# A minibinder on the strand edge of a diguanylate cyclase

The starting design was a 64-residue minibinder, modelled with its third strand paired along a strand of Escherichia coli diguanylate cyclase.

Target sequence: MIKKTTEIDAILLNLNKAIDAHYQWLVSMFHSVVARDASKPEITDNHSYGLCQFGRWIDHLGPLDNDELPYVRLMDSAHQHMHNCGRELMLAIVENHWQDAHFDAFQEGLLSFTSALTDYKIYLLTIRSNMDVLTGLPGRRVLDESFDHQLRNAEPLNLYLMLLDIDRFKLVNDTYGHLIGDVVLRTLATYLASWTRDYETVYRYGGEEFIIIVKAANDEEACRAGVRICQLVDNHAIHTF

Starting binder: SGIYGTFYFDDNDPDDDDNGPKPVIVFSSNLVWIILVKVPTKKQLRRQAAQISALLKKLLAEAQ

Predicted structure:
Amino acid sequence: MIKKTTEIDAILLNLNKAIDAHYQWLVSMFHSVVARDASKPEITDNHSYGLCQFGRWIDHLGPLDNDELPYVRLMDSAHQHMHNCGRELMLAIVENHWQDAHFDAFQEGLLSFTSALTDYKIYLLTIRSNMDVLTGLPGRRVLDESFDHQLRNAEPLNLYLMLLDIDRFKLVNDTYGHLIGDVVLRTLATYLASWTRDYETVYRYGGEEFIIIVKAANDEEACRAGVRICQLVDNHAIHTF
Amino acid sequence: SGIYGTFYFDDNDPDDDDNGPKPVIVFSSNLVWIILVKVPTKKQLRRQAAQISALLKKLLAEAQ
């Protein structure tokens, strides 16, 4: 299921908050080193990774699709590893048996975690750049890149392409201006997204062209989907003011 | 509104195991033209989209 732009933006915001929280955590680590104080559970608890904001956020992250799952798993494991290395370093300092290997492990853990965060952020930004800014729908590139996967996952069903083109859209723009034309596009996109089933994905494929990928056992079922969408468009007014 | 017509394209593509005519169902509503076609491969997706866009442009020009 393709994420909406608002969902991606919410995740990006939480990643930024998590980065800030871990800088604060690092300052707390430095203070504890100077004070030789290993009492803070967010540092020294065996499950300290579950006590921080990022650990709780990643544990409650909603259903994940197959494409993002490797990124999230790597962040989760690297985060736990970083906390484990930090705990071992702090305990070694307080117990006066600190070695270069403890610091090297913590540095590697920290860099691995920040690398995992960066990779997921880049993945999300790449997905977001392929979304249509006006409608929030996935664009042409998303359909083109995902088509083979969708075809394989449709079996034993067949894939059908439903192309929708707004009749006389240039006339709408010429008569009412591009702001009203944009309202028409946004409203139609919202309707199509709400009228399609979970396995039917809507794309903005061109300026006035939408594509719905339909999965059906045969031509008759696909035709019924076309009739359904056609009737829904006829029965719903687009309000521009 | 509803089914406007069914069109058949003879796409004798040597890469396509289904060599029969390909039906294209066209729907007309008060706001949109809807074109429905079966898409067996990614290569067909790009080819059929171009053919359908060309057909739609011809239909719109003739309707004026």

Backbone hydrogen bonds joined binder residues L31, W33, I35, V37 and V39 to the target between D167 and L159. Binder F27, I34 and L36 lay against the target helix carrying A222 and C230, while the binder's own helix reached target D144, F147 and D165.

All structures and binding effects here were computed, not measured. Each step made one or two swaps in the reference, the best design up to that point.

## The paired strands and their surroundings

Together, the F27I and S29R swaps were predicted to hurt binding, and the variant could not be placed confidently. Binder F27 had covered target C223, G226, V227 and C230, whereas S29 had only grazed the target. Losing a ring over the space beside a glycine may have mattered, but so may the bulkier arginine.

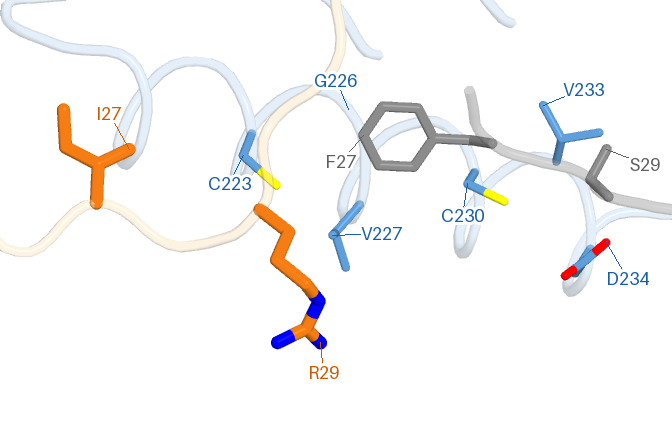
F27I and S29R laid onto the reference pose near target C223, G226, C230 and D234, with old side chains gray, new ones orange and target residues blue. Only one of the repeated predictions is pictured each time, with dashes for its possible hydrogen bonds; a bond that most other predictions lack is treated as absent in the text.

The predicted verdict on I34W was detrimental. The isoleucine had nestled among target M162, L164, I229 and C230, and no reliable pose emerged with tryptophan. This hydrophobic pocket was probably too tight for an indole.

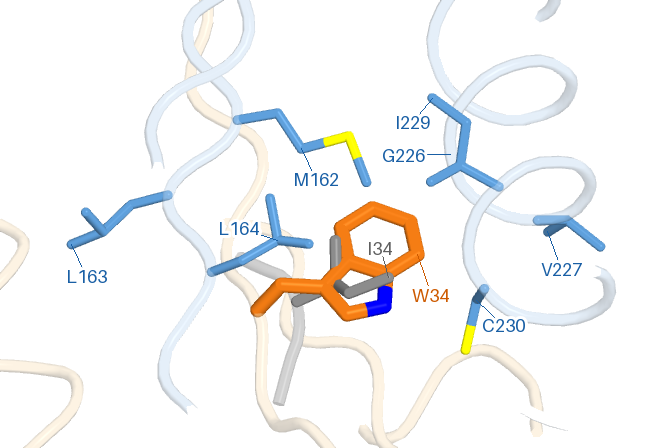
I34W among target M162, L164, I229 and C230.

With K38T introduced, computed affinity fell and the binder's placement became uncertain. The lysine had rested on target N158 and Y160, and threonine may have been too short to replace its long aliphatic stem.

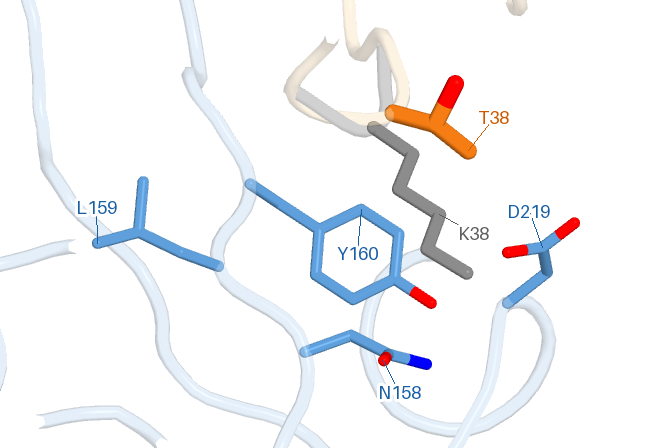
K38T near target N158, Y160 and D219.

Under V37I and T41S, predicted affinity held steady, so neither was kept. Binder I37 retained the backbone bond to target L161 and added packing there, while position 41 remained peripheral. Elsewhere, binder R46 lost its salt bridge to target D144, and binder L56 left target D165.

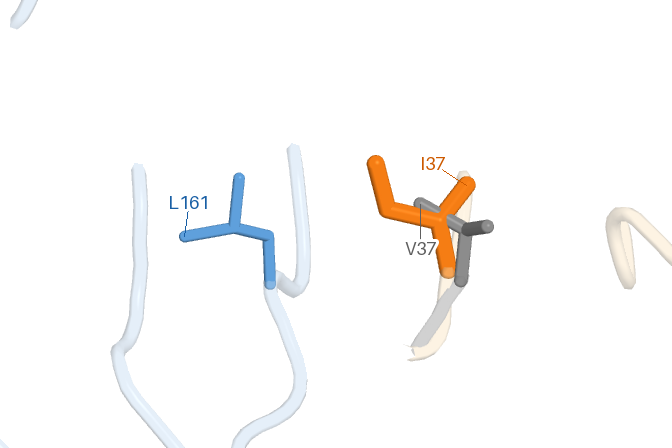
V37I beside target L161.

The expected affinity of the S29W and N30K variant decreased, with no convincing pose. Binder N30 had hydrogen-bonded to target D234, and S29 had skimmed target C230, V233 and D234. Either swap could have disturbed this loop.

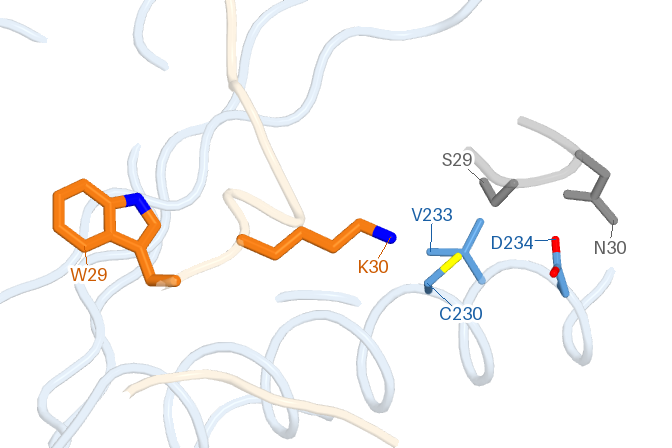
S29W and N30K laid onto the reference pose near target C230, V233 and D234.

Combining I35Q with R46K hurt modelled binding and left the pose in doubt. Binder I35 had paired through its backbone with target L163, and R46 had formed the salt bridge to target D144. In principle the new residues could do both jobs, so these contacts did not settle the cause.

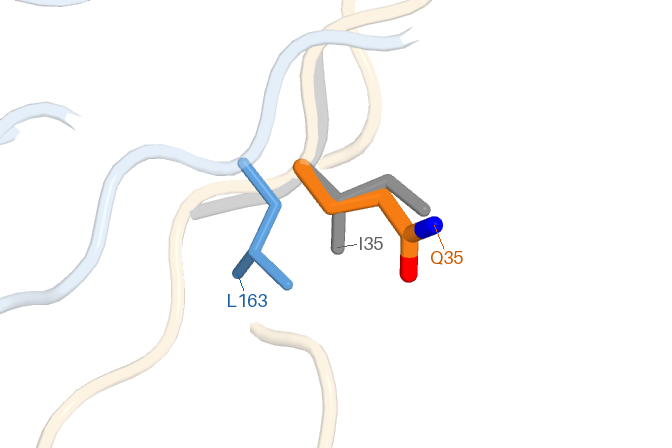
I35Q beside target L163.

## The binder helix and the neighbouring sheet

L60Q was judged beneficial for predicted binding and became the reference. Both residues only brushed the target around D167, although binder K42 gained contact with target D144 and binder L31 left target L188. Removing a greasy side chain from an acidic neighbourhood may have helped.

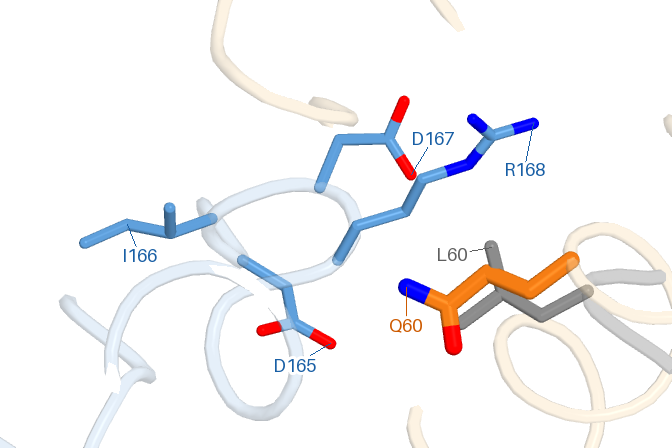
L60Q near target D165, I166, D167 and R168.

With S28P introduced, predicted affinity fell sharply, and no dependable pose was found. The serine had scarcely reached target C230, so the damage probably arose within the binder. Proline lacks an amide hydrogen and restricts the backbone, which could have distorted the second strand next to F27.

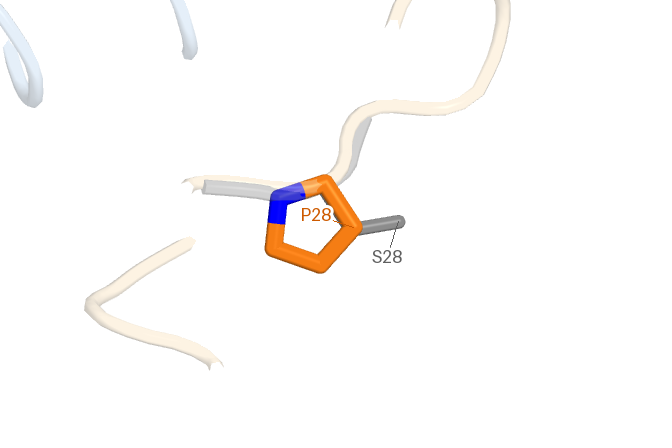
S28P, with no target residue close enough to be drawn.

Under L45R, computed affinity went down. Leucine had packed against target L143, F147 and L161; arginine kept F147 and formed a salt bridge with target D148. Binder K42 also lost its hold on target D144 and F147. The new charge pair apparently did not repay the lost packing.

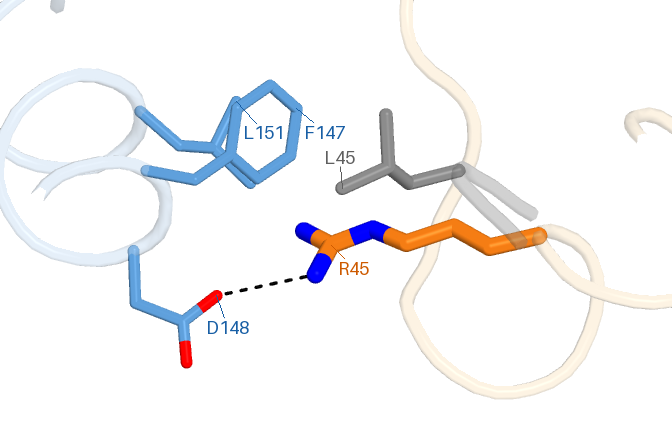
L45R near target F147, D148 and L151, with the old binder laid onto the new pose.

The V37M variant's predicted affinity was maintained, and valine stayed. The backbone bond to target L161 survived, suggesting that this position worked mainly through its main chain.

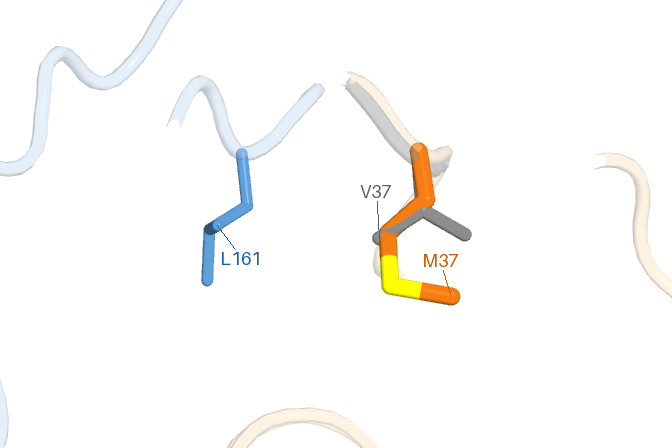
V37M beside target L161.

The I52A swap helped predicted binding greatly and was carried forward. Alanine still touched target L163. Binder F27 and S29 gained packing on target C230, and binder V37 on target L161, while binder L45 and L56 gave up target L161 and D165, respectively. A smaller residue on the helix may have let the sheet settle more snugly.

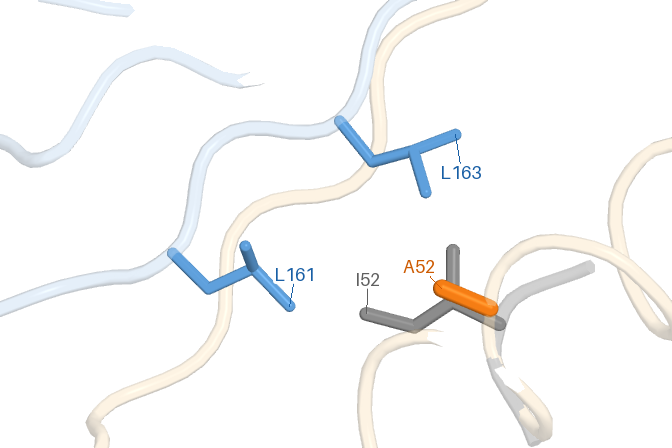
I52A near target L161 and L163.

For A52Y, the computed verdict was detrimental. Tyrosine made only glancing contact with target L163, where alanine had packed, although binder L56 now reached that residue. As with isoleucine, the extra bulk seemed to fit less well.

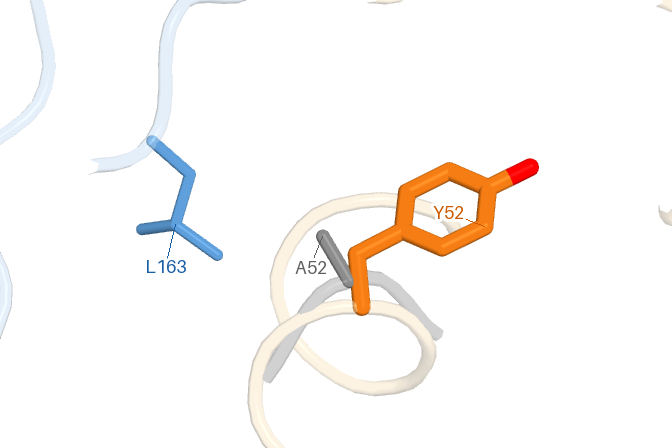
A52Y beside target L163.

## The acidic rim and the central strand

With S1H and Q60G introduced, expected affinity held steady, and the reference stood. Histidine kept the hydrogen bond to target D234 and added packing, while glycine only grazed target D167. Unless the swaps offset each other, the earlier gain at binder position 60 probably owed more to losing leucine than to gaining glutamine.

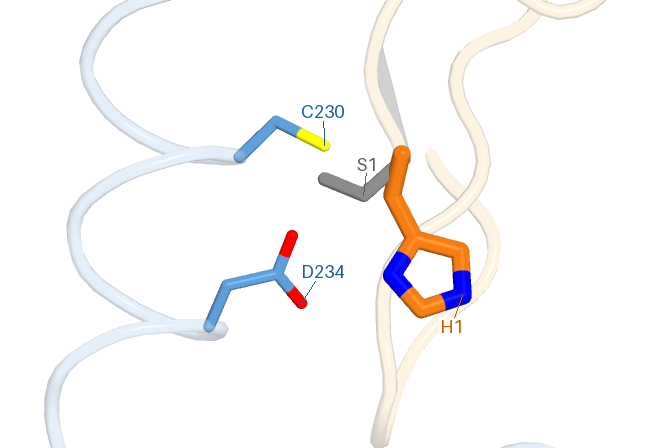
S1H near target C230 and D234.

Under I25Y and I35A, predicted affinity went up, and both entered the reference. Binder Y25 kept the contact with target C223 and reached target D219, packing against it and forming a hydrogen bond. Binder A35 preserved the backbone bond to target L163, and binder L36 gained target C223. Tyrosine's ring and hydroxyl plausibly suited this partly polar edge, but the step did not separate the two swaps.

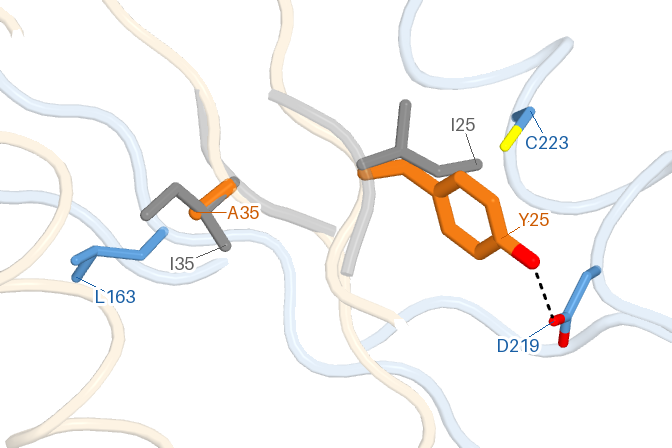
I35A and I25Y with target L163, D219 and C223.

The L36Y variant's computed affinity decreased steeply, and it had no trustworthy pose. Leucine had fitted between target Y160 and M162 on the strand and A222 and C223 on the helix. That space probably could not take a larger ring with a polar tip.

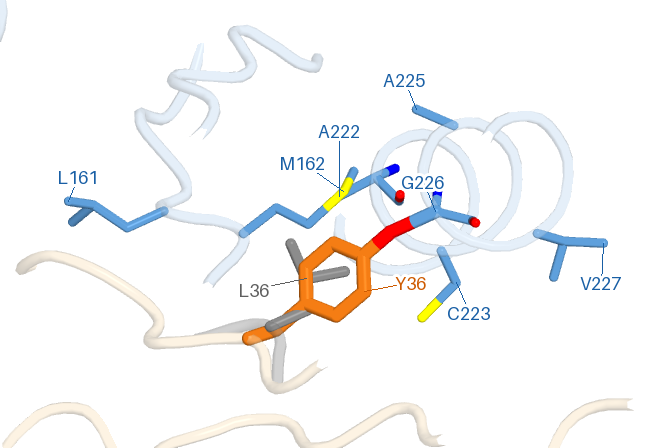
L36Y among target M162, A222, C223 and G226.

The K57R swap was neutral for predicted binding and was not retained. Lysine's salt bridges to target D165 and E208 gave way to an arginine bridge to target E209. This acidic patch seemed to offer alternative partners for a positive charge.

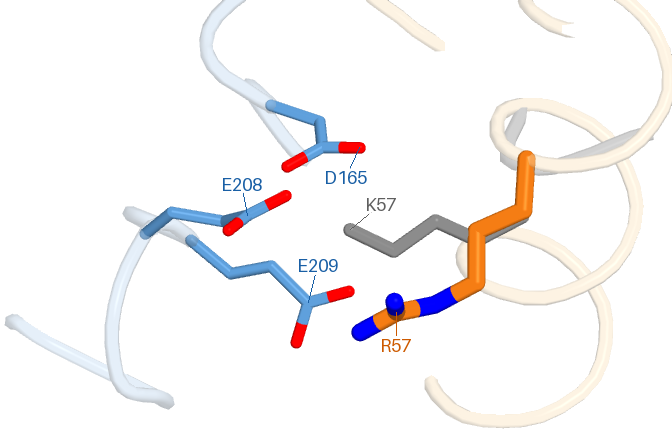
K57R near target D165, E208 and E209.

N30K alone was predicted to be inconsequential, so asparagine stayed. Lysine lost the side-chain hydrogen bond to target D234 but kept the backbone bond and packing. This pointed to S29W as the likelier problem in the earlier pair, though the reference had since changed.

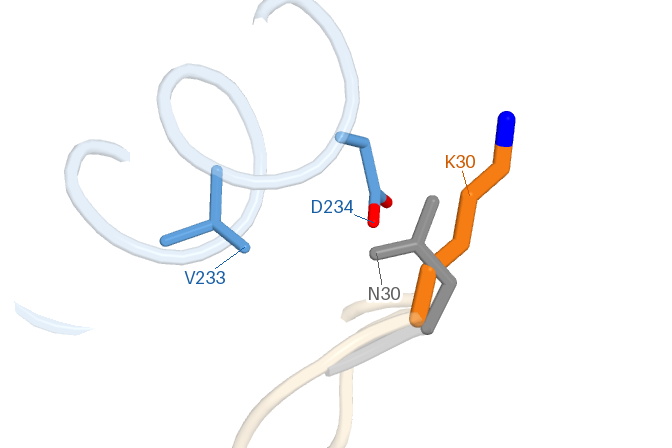
N30K near target V233 and D234.

With V37L introduced, modelled affinity held steady, leaving the reference unchanged. Leucine kept both the backbone bond and the packing with target L161, although binder L36 lost contact with target Y160. The position again appeared tolerant of different hydrophobic side chains.

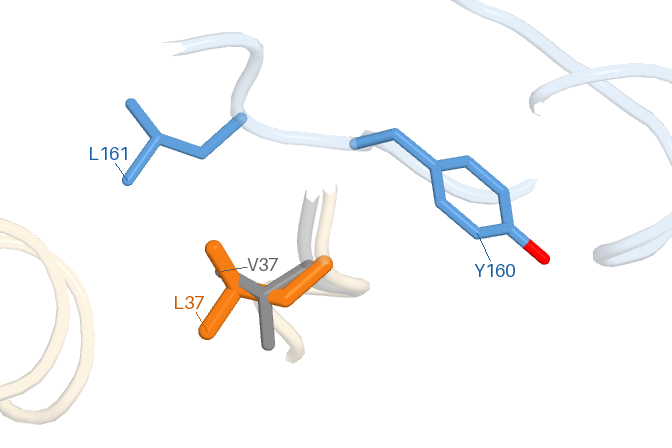
V37L near target Y160 and L161.

## The interface as a whole

The best design carried I25Y, I35A, I52A and L60Q. It was predicted to bind far better than the start, with a confidently modelled interface.

Final binder: SGIYGTFYFDDNDPDDDDNGPKPVYVFSSNLVWIALVKVPTKKQLRRQAAQASALLKKLQAEAQ

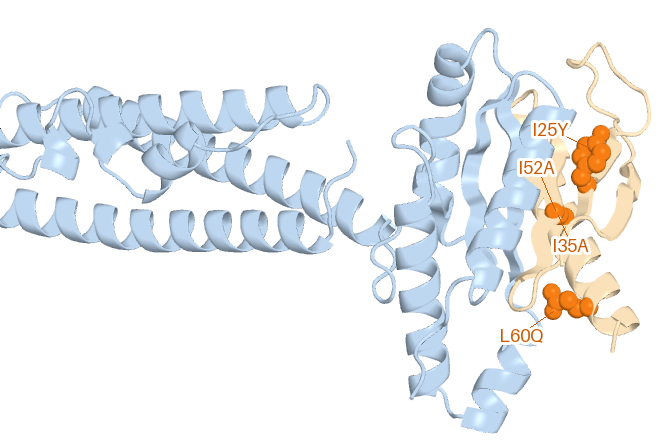
The whole final complex, with the target pale blue, the binder pale orange and side chains that differ from the start as orange spheres.

The predictions favored a binder strand paired with target L159 through D167, with closely fitting hydrophobic side chains alongside. That meant aliphatic residues at binder positions 34 and 36, leucine at 45 against target F147, and probably an aromatic ring at 27 over target G226. Binder position 38 preferred lysine to threonine, whereas 37 accepted several hydrophobic residues. The clearest gain came from a small alanine at binder position 52, facing target L163.

Around the acidic rim, the predictions favored glutamine over leucine at binder position 60 and accepted either lysine or arginine at 57. They also favored tyrosine at 25 with alanine at 35, tested only together. They argued against large aromatics at binder positions 34, 36 and 52, arginine at 45, proline at 28 and, less certainly, bulky residues at 29.